# Varying a minibinder against an HscB domain

A lone methionine sits amid a run of glutamates on one helix of the target, a co-chaperone HscB C-terminal oligomerisation domain-containing protein from Gammaproteobacteria. Here a 73-residue minibinder is varied against that surface. Nothing is measured in the lab: all structures and effects on binding are computational predictions.

Target sequence: MAEPGSFYRAPVLAGELVDRISILRIRRQRMDDTDSLLNVEQELAALELTGSALLTNPALQPLLEELQGMNEALWEIEEALRDCEQVHDFSEYFIRLARSAYITRDERASVKRRINFLAGPAIIEEKNHAAH

Starting binder: QSLSPRARAIIKRVLHIVVGQADYPAGIAYLRRRIEALRRDPDAARRFIQVLTGFLVFVQRMYAEEERAARAR

Computed backbone of the complex, before any changes:
Amino acid sequence: MAEPGSFYRAPVLAGELVDRISILRIRRQRMDDTDSLLNVEQELAALELTGSALLTNPALQPLLEELQGMNEALWEIEEALRDCEQVHDFSEYFIRLARSAYITRDERASVKRRINFLAGPAIIEEKNHAAH
Amino acid sequence: QSLSPRARAIIKRVLHIVVGQADYPAGIAYLRRRIEALRRDPDAARRFIQVLTGFLVFVQRMYAEEERAARAR
């Protein structure tokens, strides 16, 4: 247990890293449960450290802003979809919500690809683990 | 500083207009007014403005997609 599993470095694309940071920031703001919040804060702190150069890169700021706005919107759309499902409301409104979610996910993928292009190759996470 | 309640309220309102009422021009106009008001507010967090600006770009893309789909019909 102690050492071996903690020395992995895993490459991750810049767009994937900043997308996860964005989602964790939203989850942090919306969680009430103390244990879940602690887990989110710990992962977020680690990822923000790993992604600090991306998060402060001026060339990426418009895309990071767009990504954050999309993830905020997607959270609201998906919440509204769940509300519709709960009452079995599959009207035109449900269809418009579902299409909006699909379009948002497609646009998010496009923004993440553009972030990858501007940021360059994969970000390798550094391990700072007292592996003993 | 919490971004969430104020930014969420604006985002929710925009989504009600653009998705619920199918009125993209009205939703975009509302969002632009909210962003402009925040830019004039010396107490408004820069982060609110940044997220809402990104959301505006996204809503404009949704509108373009809806218009493209309408022409294809």
């Amino acid at each position: 247990m102690a050492e071996p599993g903690s020395f992995y470095r895993a490459p991750v694309l810049a767009g994937e890293l900043v997308d996860r940071i964005s989602i964790l920031r939203i989850r942090r703001q919306r969680m009430d449960d103390t244990d879940s919040l602690l887990n989110v804060e710990q992962e977020l702190a680690a990822l923000e450290l790993t992604g600090s150069a991306l998060l402060t890169n001026p060339a990426l700021q418009p895309l990071l802003e767009e990504l954050q706005g999309m993830n905020e919107a997607l959270w609201e759309i998906e919440e509204a979809l769940r509300d519709c499902e709960q009452v079995h409301d599959f009207s035109e409104y449900f269809i418009r919500l579902a299409r909006s979610a699909y379009i948002t996910r497609d646009e998010r993928a496009s923004v993440k690809r553009r972030i990858n292009f501007l940021a360059g190759p994969a970000i390798i996470e550094e391990k700072n683990h007292a592996a003993h | 500083q919490s971004l969430s309640p104020r930014a969420r309220a604006i985002i929710k309102r925009v989504l009600h207009i653009v998705v619920g009422q199918a009125d993209y021009p009205a939703g975009i106009a509302y969002l632009r007014r909210r962003i402009e008001a925040l830019r004039r507010d010396p107490d408004a967090a820069r982060r609110f403005i940044q997220v809402l600006t990104g959301f505006l770009v996204f809503v404009q893309r949704m509108y373009a997609e809806e218009e493209r789909a309408a022409r294809a019909r």

Each trial edits the parent sequence, meaning the best design so far. Edits carry forward only where stated.

1. What does G54E+A69E do? Binder G54 grazes target E65 and E66, while binder A69 has no stable contact. The model finds the variant far less likely to bind and cannot place it reliably. A glutamate at 54 may crowd and repel its acidic neighbours, though neither edit is tested alone.

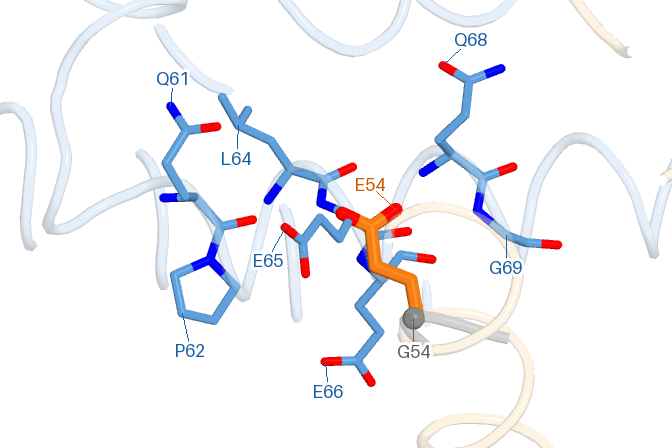
G54E laid onto the parent's pose near target E65, E66 and G69, with the old side chain gray, the new one orange and target residues blue. In every panel, a dashed line is a polar contact in that particular model; the description keeps to bonds found in a majority of the models.

2. How does R61I fare, replacing an arginine that forms salt bridges with target E66 and E107 near the like-charged R114? Binding is less likely, by the model. Isoleucine still touches E107 but cannot pair with either acid, suggesting that the bridges outweigh any repulsion from R114.

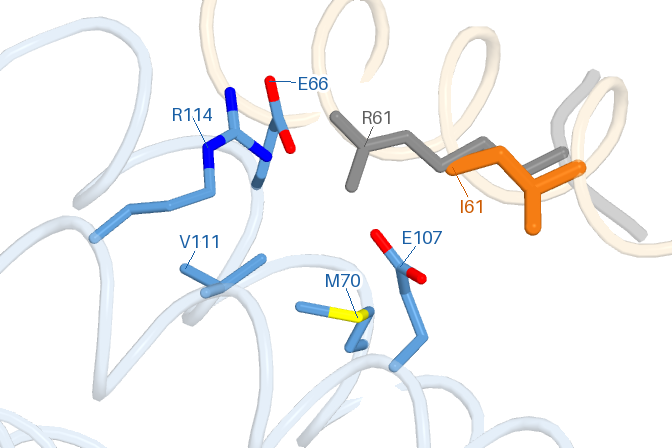
R61I beside target E66, E107 and R114.

3. What comes of G20F, at a glycine whose backbone hydrogen-bonds to target R96? The variant is predicted to be less likely to bind. The bond survives, and binder F20 and V19 both gain contact with target Y93, so the contacts do not explain the decline.

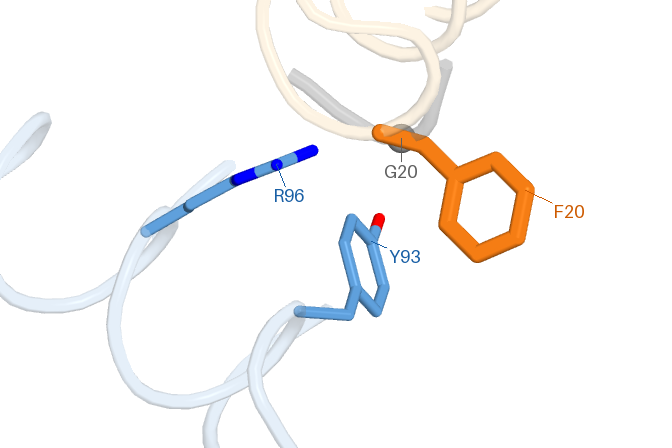
G20F with target Y93 and R96.

4. What happens with E65R, a charge reversal at a binder position with no lasting target contact? By the model, this design is more likely to bind, and it becomes the parent sequence. The arginine lies against target I103 and forms salt bridges with D106 and E107, an acidic patch that probably suits a positive charge better.

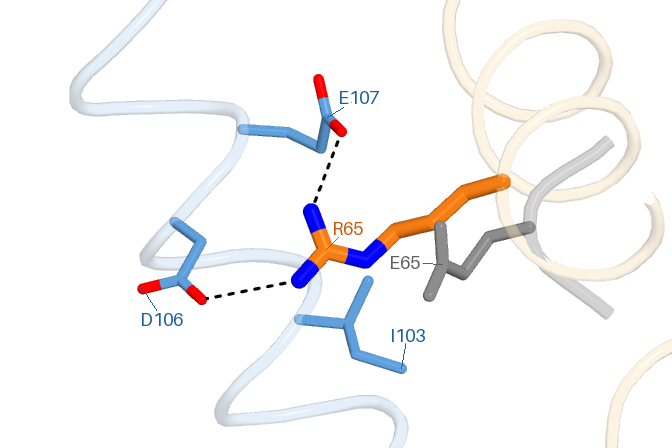
E65R with target I103, D106 and E107.

5. What is the effect of F58K, where the binder's ring rests against target M70, T104 and E107? Predicted binding becomes far less likely. No dependable pose emerges. Although target acids are nearby, lysine is probably a poor substitute for a broad nonpolar surface against methionine.

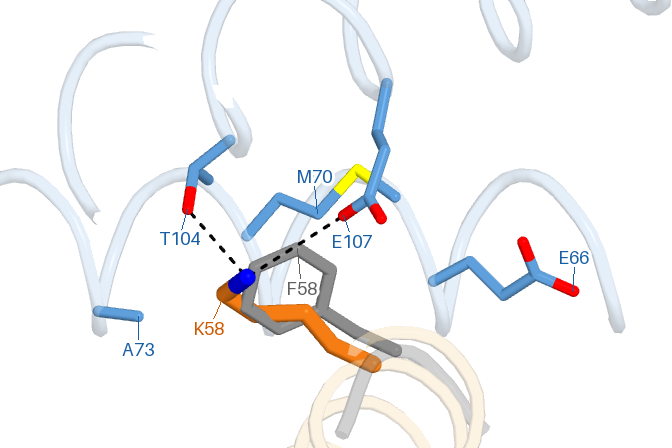
F58K near target M70, T104 and E107.

6. Does L15I matter, at a leucine nestled against target A73, E76 and I77? The model rates binding about equally likely, and leucine stays. Isoleucine keeps the same partners, although binder K12 loses contact with target E76. Either hydrophobic shape seems to fit.

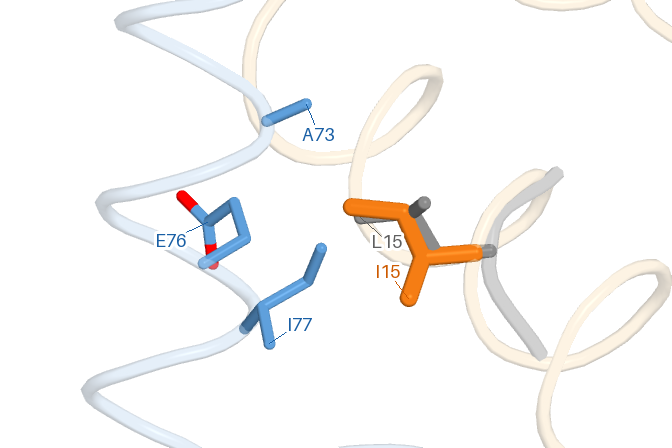
L15I with target A73, E76 and I77.

7. What follows from F55A, which removes a ring lying over target G69 and A73? The design is less likely to bind, by the model. Alanine only brushes G69. Such small target residues leave an open patch of helix that probably needs a large side chain to cover it.

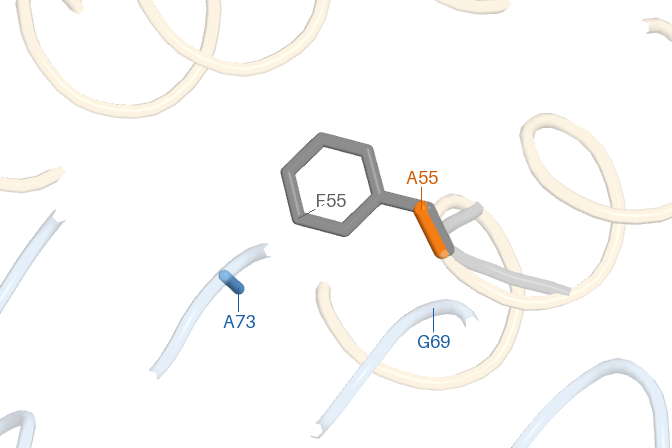
F55A opposite target G69 and A73.

8. How about L15R+Q50H? Binder L15 meets target A73, E76 and I77, and binder Q50 leans on target E65. The pair makes binding far less likely in the model, which gives no trustworthy pose. A charge in the leucine's largely nonpolar seat is a plausible cause, but Q50H may contribute.

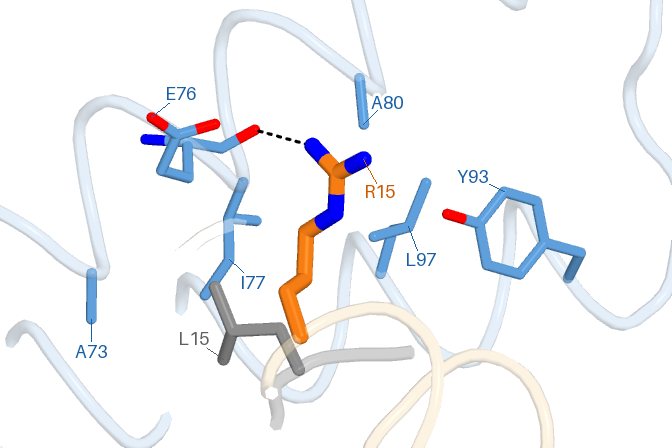
L15R among target A73, E76, I77 and L97.

9. What does F58T make of the ring's place against target M70, T104 and E107? The model judges it less likely to bind. Threonine retains only M70, while binder R65 adds packing against target D106. A small neutral residue apparently covers too little, though it may be less disruptive than lysine's charge.

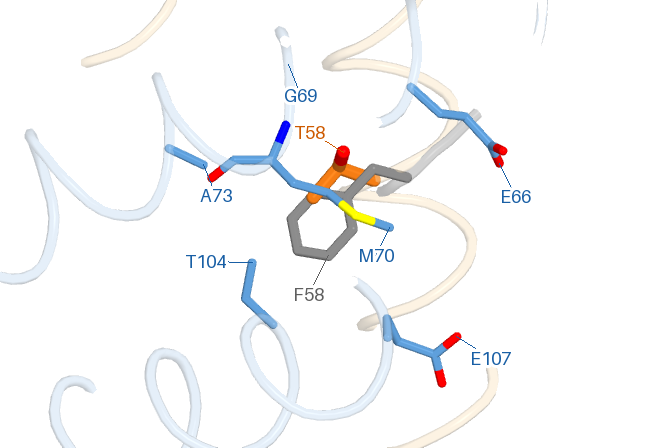
F58T with target M70, T104 and E107.

10. Does A22G change anything, in a binder loop position with no regular partner? The predicted chance of binding is essentially unchanged, and the edit is dropped. Glycine skims target R96 and binder V19 picks up target S100, seemingly to little effect.

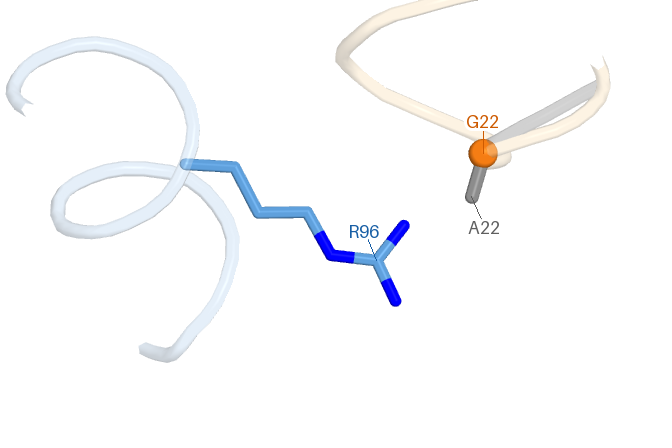
A22G near target R96.

11. What about A22Y+R47F? Binder A22 lacks a steady contact, and binder R47 sits near another positive charge, target R28. This variant is more likely to bind, by the model, so both edits join the parent sequence. The tyrosine rests against target R96, and the phenylalanine just reaches target Q68. Added packing, relief of repulsion or both could be responsible.

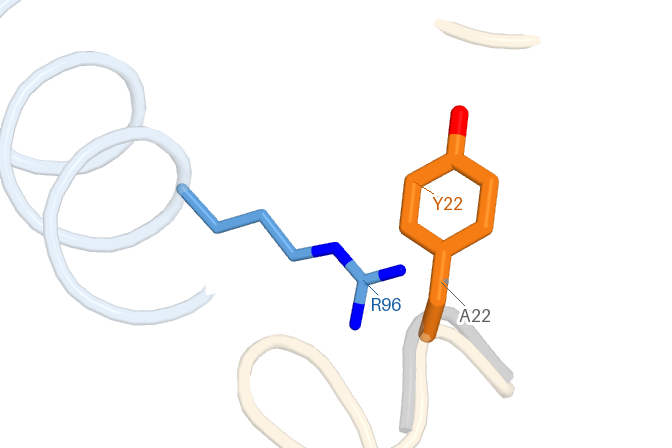
A22Y beside target R96.

12. How does F55N play out, at the ring covering target G69 and A73? Binding is computed to be far less likely, with no reliable pose. Asparagine fares worse than alanine did, perhaps because it both removes the ring and brings a polar amide to a patch with no side chains to hydrogen-bond with.

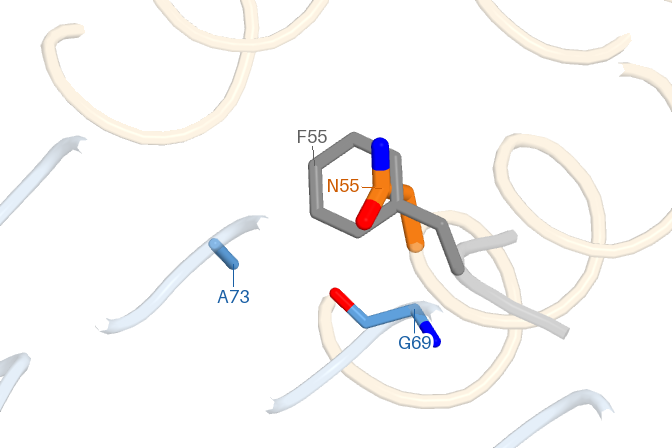
F55N laid onto the parent's pose, with target G69 and A73.

13. What results from I11N+L15I? Binder I11 touches target E72, and binder L15 touches target A73, E76 and I77. By the model, the variant is far less likely to bind. The asparagine meets E76 instead, the new isoleucine keeps only I77, and contacts shift elsewhere. Since L15I alone made little difference in an earlier parent sequence, losing the hydrophobic I11 is the likelier cause.

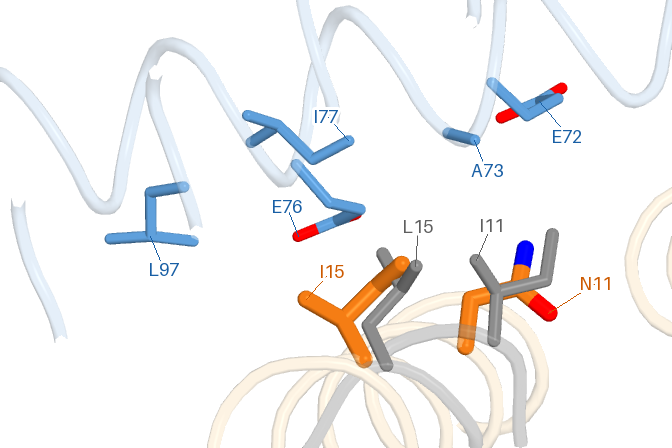
I11N+L15I with target E72, A73, E76 and I77.

14. Where does K12Y lead, replacing a lysine that lies against target E76? The model makes this design far less likely to bind. The binder adopts a different pose, with tyrosine hydrogen-bonding to target E85 and touching target F94. Lysine near the acidic helix may help set the original alignment.

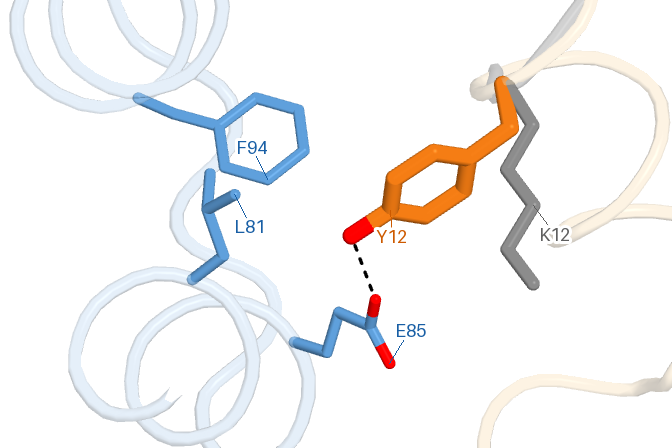
K12Y with target L81, E85 and F94, the old binder laid onto the new pose.

15. What does V19Y bring? The valine contacts target R96 and L97, and its backbone hydrogen-bonds to R96. Binding comes out less likely in the prediction. Tyrosine keeps those contacts and adds target Y93 and S100, but among other shifts, binder L15 loses target A73 and binder R65 loses its bridge to target D106. The larger ring may unsettle the fit.

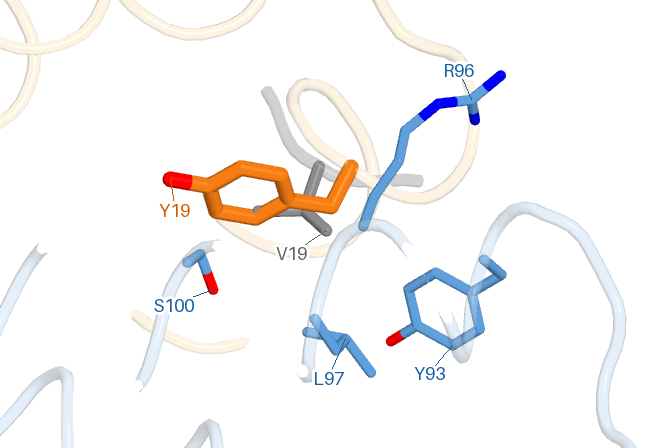
V19Y among target Y93, R96, L97 and S100.

16. Does F48D matter, at a binder residue with no persistent target contact? The design is more likely to bind, by the model, and becomes the parent sequence. Aspartate has no steady partner either. Binder F47 and M62 settle against target Q68 and I103 respectively, while binder Y22 leaves target R96. The effect seems indirect, and its cause is unclear.

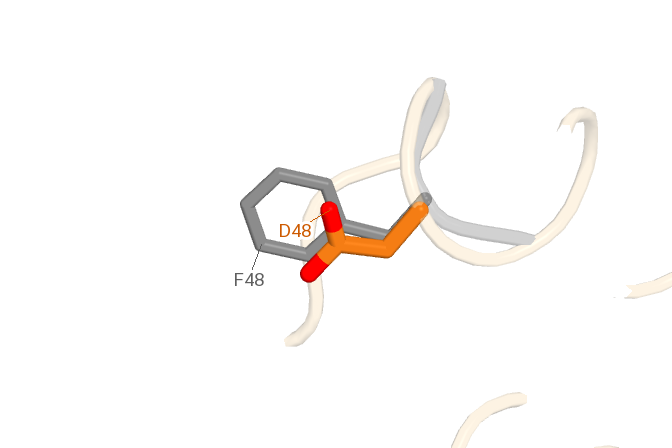
F48D, with no target residue close enough to draw.

17. What changes with S2N+E66Q? Binder S2 touches target Q29, and binder E66 lightly meets target R99 and I103. Modelled binding is about as likely as before, so neither edit is kept. The asparagine retains Q29 and adds a hydrogen bond to target R28, while the glutamine has no stable contact. Binder Y22 regains target R96 and binder M62 loses target I103, so gains and losses may cancel.

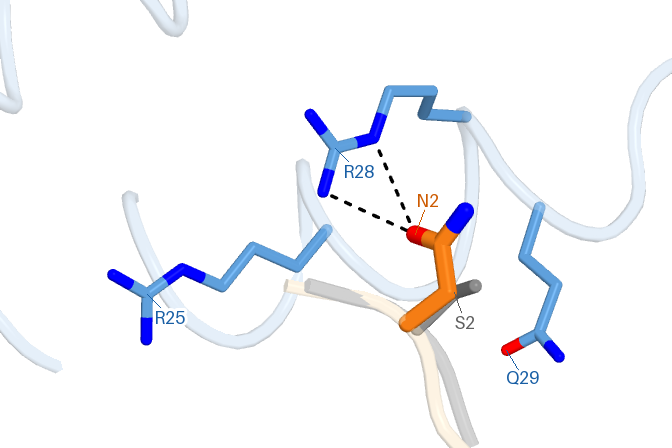
S2N near target R25, R28 and Q29.

The best design overall comes from trial 16 and carries A22Y+R47F+F48D+E65R. By the model, it is far more likely to bind than the start, and its interface is predicted with confidence.

Final binder: QSLSPRARAIIKRVLHIVVGQYDYPAGIAYLRRRIEALRRDPDAARFDIQVLTGFLVFVQRMYAREERAARAR

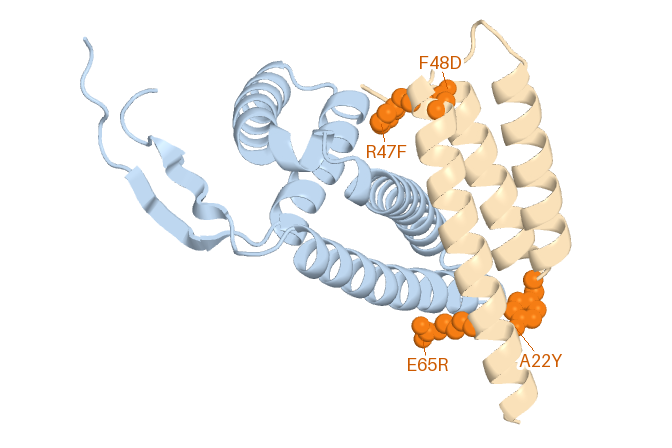
The final complex, with the target pale blue, the binder pale orange and side chains that differ from the start as orange spheres.

Against this target, the predictions favor a hydrophobic centre. That means phenylalanine at binder position 55 over target G69 and A73, another at 58 against target M70, and leucine or isoleucine at 15 against target I77. Isoleucine is probably worth keeping at binder position 11 too.

Around that centre, they favor positive side chains facing target acids: binder K12 at target E76, binder R61 at target E66 and E107, and binder R65 at target E107. Binder V19 and G20, whose backbones bond to target R96, do better than the aromatic replacements tried. Aspartate is preferred to phenylalanine at binder position 48, and binder Y22 and F47 are supported only as a pair.

The predictions argue against shrinking the central rings, putting polar or charged residues in the hydrophobic centre, or giving up the positive charges that face acids. Extra contacts alone are a poor guide, since rings at binder positions 19 and 20 touch more of the target yet make predicted binding less likely.